Biochemist: The target is an antibiotic biosynthesis monooxygenase from an unclassified Pseudomonas, possibly just one domain of it.

Target sequence: MLVSAINTVEIHATQGRSREVGERVTHMLDVLNSTTQCIAYTLTADNSHADHWIVSGYWPSFAQMQAHFSHPQLNGFMELVFSGAISRIHFNSFVIETAEEGLRRVA

Starting design, a 64-residue minibinder: SAYASVELYYDKDNKQYVIIASAAAGDVSFDSEQTFDTKEEAKDEAKHGIKDKFDEIYDKVLNN

Where is the site?

Structural biologist: The binder's first strand pairs with a target strand, around R88 to V95, while its helices lie against the target's helical region between F62 and F82. Every structure and every effect on binding here is computed, not measured.

Biochemist: The first candidate is A2Q. Is it predicted to bind the target worse?

Structural biologist: No, about equally. Near the beginning of the binder's first strand, A2 touches the target's V95 and makes a backbone hydrogen bond with it. Glutamine keeps the touch but loses the bond, and its longer, polar side chain offers no evident benefit. The starting design remains the incumbent.

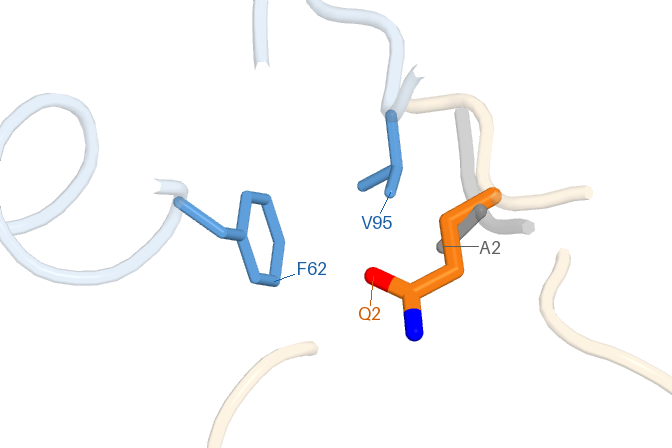
A2Q near the target's F62 and V95, with the old side chain gray, the new one orange and target residues blue. Each close-up shows one of several predicted models, with close polar atoms joined by dashes; a bond that most other predictions lack is treated as absent in the text.

Biochemist: Is L8A with Y9H deleterious to modelled binding?

Structural biologist: Yes, deleterious. Further along that strand, L8 nestles among the target's M78, V81, F82 and I89, whereas alanine's side chain reaches only M78. Histidine preserves Y9's contact with the target's R88. I suspect the emptied hydrophobic pocket, though the mutations aren't separated.

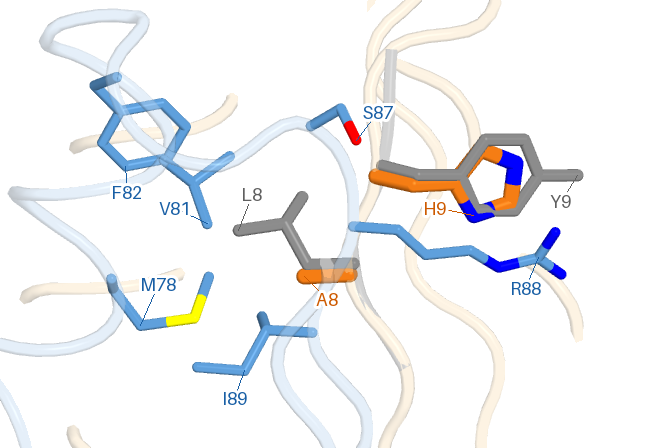
L8A and Y9H with the target's M78, V81, F82, S87, R88 and I89.

Biochemist: In the model, does I50T tighten or loosen the complex?

Structural biologist: Neither appreciably, so the incumbent stays. I50, in the binder's second helix, rests against the target's F69, L74, M78 and F91, while the smaller, polar threonine has no consistent partner. The contacts don't explain why that loss is tolerated.

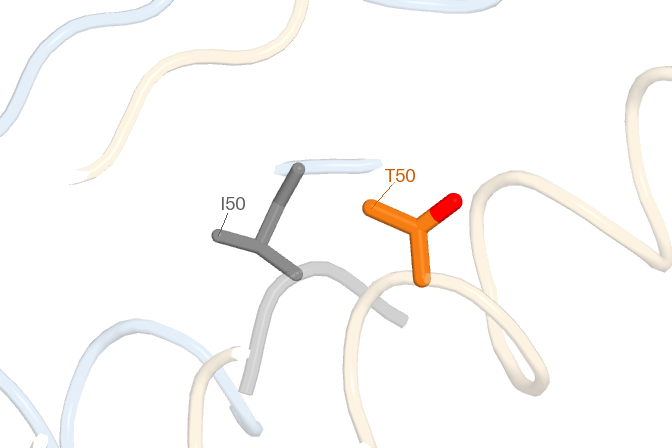
I50T, with the old binder superimposed on the new pose and no target residue near enough to draw.

Biochemist: How does S1R with Y17R change predicted affinity?

Structural biologist: It probably lowers it greatly. The binder's S1 only grazes the target's V95, and Y17, on the second strand, leans on the target's F82. The mutant cannot be placed reliably, so its contacts are unknown. Putting a charge in place of a ring beside that hydrophobic patch is one possible cause.

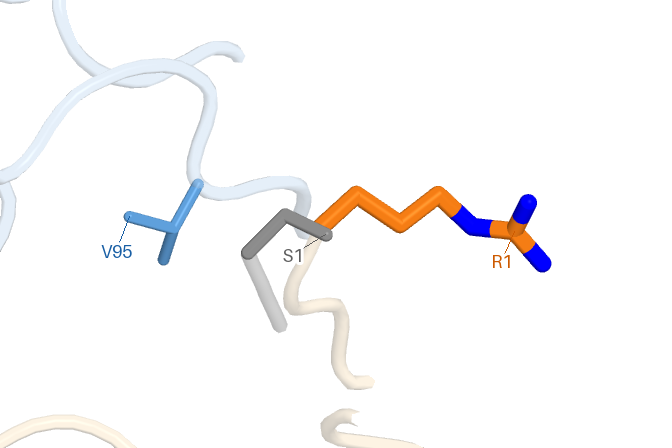
S1R near the target's V95, with the variant superimposed on the earlier design's pose.

Biochemist: True or false: relative to the incumbent, V6I with T35R is expected to favor binding.

Structural biologist: True, and this becomes the incumbent. Isoleucine keeps V6's backbone hydrogen bond to the target's F91, and position 35, on the binder's third strand, has no regular target contact before or after. Isoleucine adds bulk while retaining the beta branching that suits strands, but the contacts don't reveal which mutation helps.

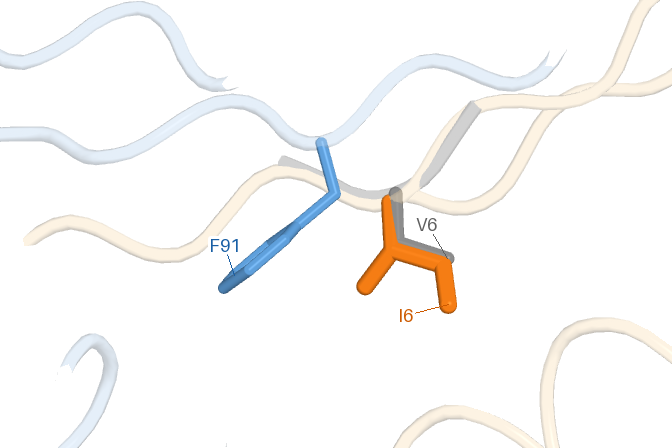
V6I beside the target's F91.

Biochemist: Is the target predicted to be bound less tightly after A4S with K39L?

Structural biologist: Yes, much less tightly. Serine keeps A4's backbone pairing with the target's S93 and adds another hydrogen bond to it. In the binder's first helix, K39 touches the target's F82 and hydrogen-bonds to its backbone; leucine can only touch. The binder's Y3, Y17 and I50 also lose contacts with N92, F82 and M78, respectively.

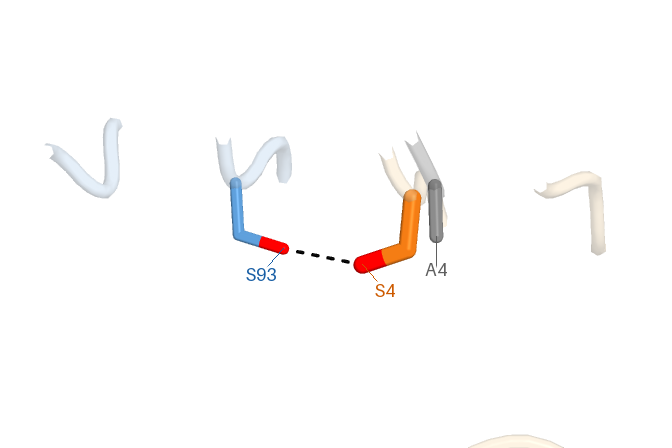
A4S beside the target's S93.

Biochemist: Is A4S alone going to bind worse in the model?

Structural biologist: Yes, worse, though less severely, which suggests K39L does harm of its own. The extra bond to the target's S93 appears again, but the binder's F54 loses contact with S93, Y58 loses its bond to that residue's backbone, and Y3 leaves N92. The hydroxyl may crowd the junction, costing more than it earns.

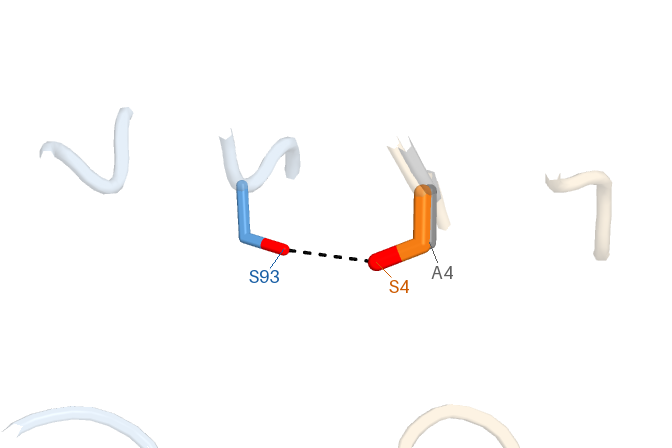
A4S as a single mutation, with the target's S93.

Biochemist: Is I6L with D55A predicted to be deleterious?

Structural biologist: Yes, deleterious. Leucine retains the backbone bond to the target's F91, and position 55, in the binder's second helix, just brushes the target's Q66 either way. The binder's S5 swaps close packing with N92 for a hydrogen bond. Losing beta branching might matter, but these contacts don't settle it.

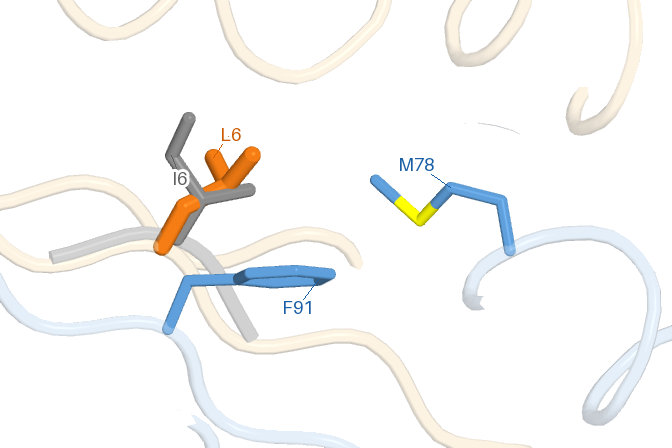
I6L with the target's M78 and F91.

Biochemist: Does A2S with Y17A tighten or loosen the computed complex?

Structural biologist: It loosens it considerably. Serine loses A2's backbone bond to the target's V95 and only skims F94, V95 and E100. Alanine gives up Y17's hold on the target's V81 and F82. Since A2Q loses the same bond without a penalty, I lean toward the missing ring as the cause.

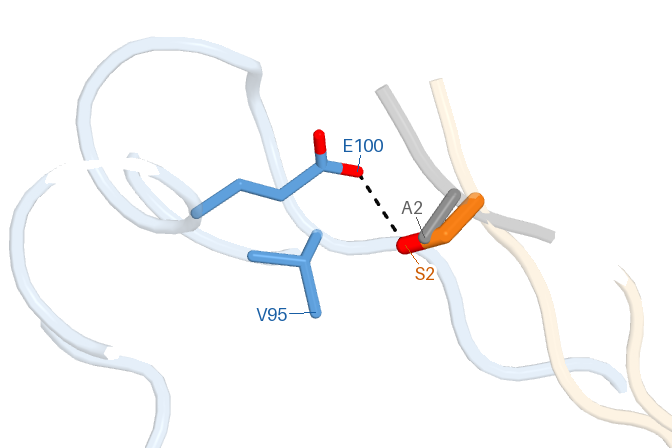
A2S near the target's V95 and E100, with the old binder superimposed on the new pose.

Biochemist: How does A4Q with L8V change affinity in the model?

Structural biologist: It probably lowers it. Glutamine keeps the backbone bond to the target's S93 but gains no partner for its bulk. Valine still meets the target's M78 and I89, yet falls short of V81 and F82, which leucine reaches. Contacts elsewhere shift both ways, and either mutation could be responsible.

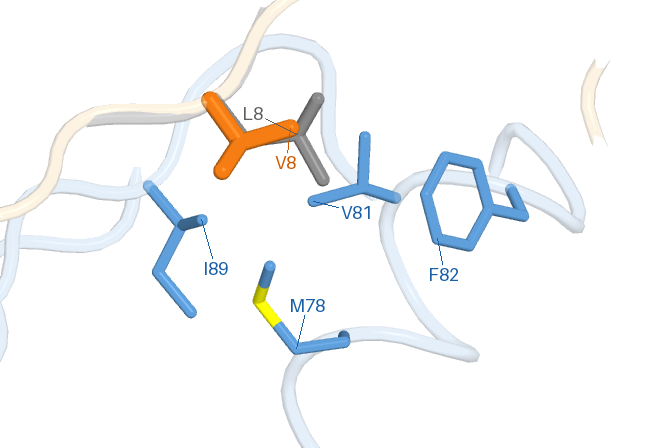
L8V with the target's M78, V81, F82 and I89.

Biochemist: True or false: A4G is predicted to favor binding over the incumbent.

Structural biologist: True, by a wide margin, so it takes over as incumbent. The backbone bond to the target's S93 survives. The binder's A2 gains side-chain contact with V95, F54 meets N92, and I50's backbone hydrogen-bonds to N75. That comes at the expense of S5 against N92, L8 against I89 and K43's salt bridge to E79. Glycine usually suits strands poorly, but here removing the methyl may let the partners settle closer, consistent with the serine and glutamine results.

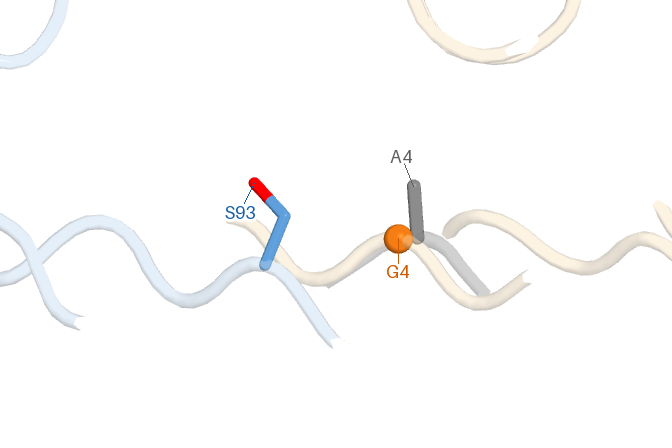
A4G beside the target's S93.

Biochemist: Will the target be bound less tightly in the model after L8I with A42L?

Structural biologist: Yes, far less tightly. Isoleucine keeps the target's M78 but loses V81 and F82. Position 42, in the binder's first helix, touches F82 as either alanine or leucine, but the binder's Y17 and A46 now lose that ring, and I50's bond to N75 goes. The larger leucine may push its neighbors away.

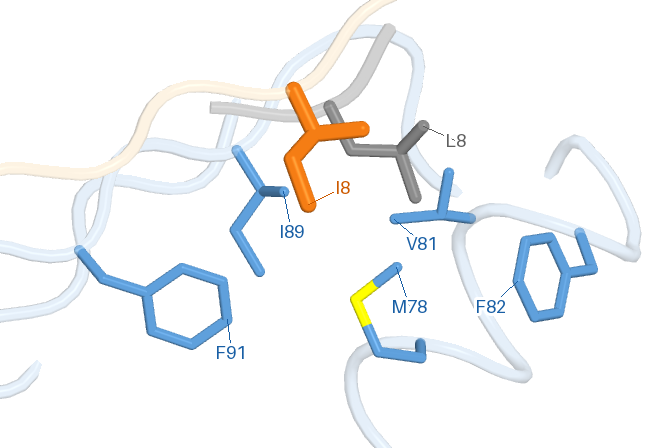
L8I with the target's M78, V81, F82, I89 and F91.

Biochemist: Is Y3V with L8I expected to bind worse?

Structural biologist: Yes, much worse. Valine still touches the target's F94 but loses Y3's contact and hydrogen bond with N92. Isoleucine picks up I89 while again missing V81 and F82, and the bond to N75 disappears again. The repetition suggests leucine's shape matters at position 8, although L8I never appears alone.

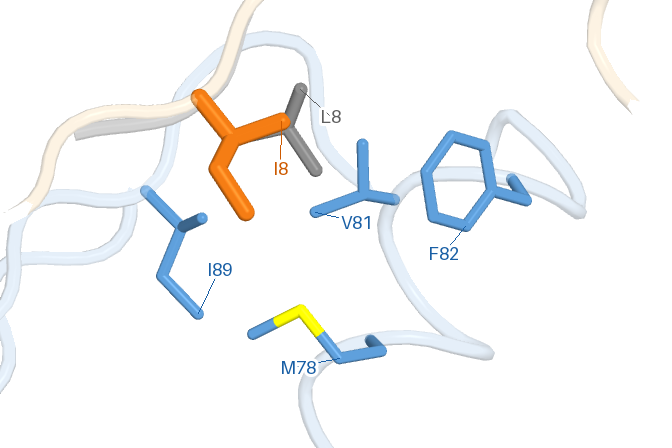
L8I with the target's M78, V81, F82 and I89.

Biochemist: Is K51M with D55Y deleterious to computed binding?

Structural biologist: Yes, strongly. The binder's K51 lies against the target's F69 and S70, whereas methionine hardly reaches F69. Tyrosine makes fuller contact with Q66 than aspartate does, but the binder's I50 loses F69, L74 and its bond to N75. The new ring may displace the second helix, or the lysine may be needed to seat it.

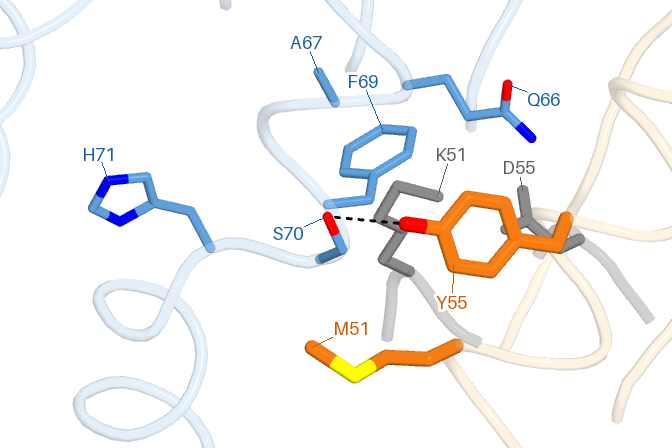
K51M and D55Y with the target's Q66, A67, F69, S70 and H71.

Biochemist: In the model, does A2L with H48G tighten or loosen the complex?

Structural biologist: It tightens it, giving a new incumbent. Leucine keeps both of alanine's interactions with the target's V95 and extends to F62 and L103, despite some lost contacts elsewhere, including L8's with M78. Position 48, in a binder loop, has no lasting target contact as either residue. Covering that hydrophobic patch is the likelier explanation, though glycine could help the loop turn.

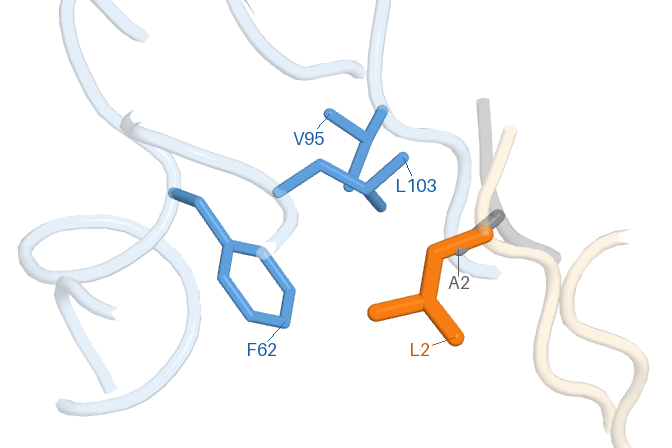
A2L with the target's F62, V95 and L103.

Biochemist: How does K39R change predicted affinity?

Structural biologist: It probably leaves it unchanged, and the incumbent stays. Like lysine, arginine lies against the target's F82 and hydrogen-bonds to its backbone. Either long side chain with a donor at its tip seems adequate.

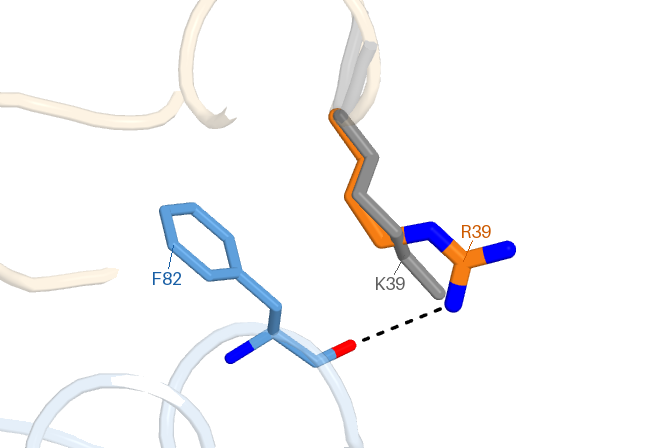
K39R beside the target's F82.

Biochemist: Which design is best overall?

Structural biologist: The one carrying A2L, A4G, V6I, T35R and H48G. It is predicted to bind far better than the starting design, with a confidently modelled interface.

Final sequence: SLYGSIELYYDKDNKQYVIIASAAAGDVSFDSEQRFDTKEEAKDEAKGGIKDKFDEIYDKVLNN

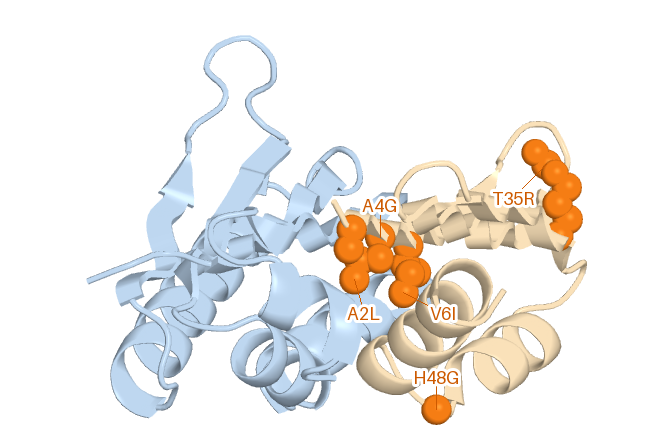
The final complex, with the target pale blue, the binder pale orange and side chains differing from the start as orange spheres.

Biochemist: What does this target want from a binder?

Structural biologist: The predictions favor a strand paired through its backbone with the target's S87, I89, F91, S93 and V95. Along that binder strand, the clearest preference is glycine at position 4. More tentatively, they favor leucine at 2 for the F62, V95 and L103 patch, tyrosine at 3 against N92 and F94, and isoleucine at 6.

Around the target's V81 and F82, they favor leucine at binder position 8, tyrosine at 17, a small residue at 42, and lysine or arginine at 39. The binder's I50, K51, F54 and Y58 cover the surface around the target's F69 and F62, although position 50 tolerates threonine in the starting design.

They argue against enlarging position 4, shortening or beta-branching position 8, removing the ring at 17, and pairing methionine at 51 with tyrosine at 55, though most of that evidence comes from double mutations. An added hydrogen bond or contact is no guarantee of better predicted binding when it unseats its neighbors.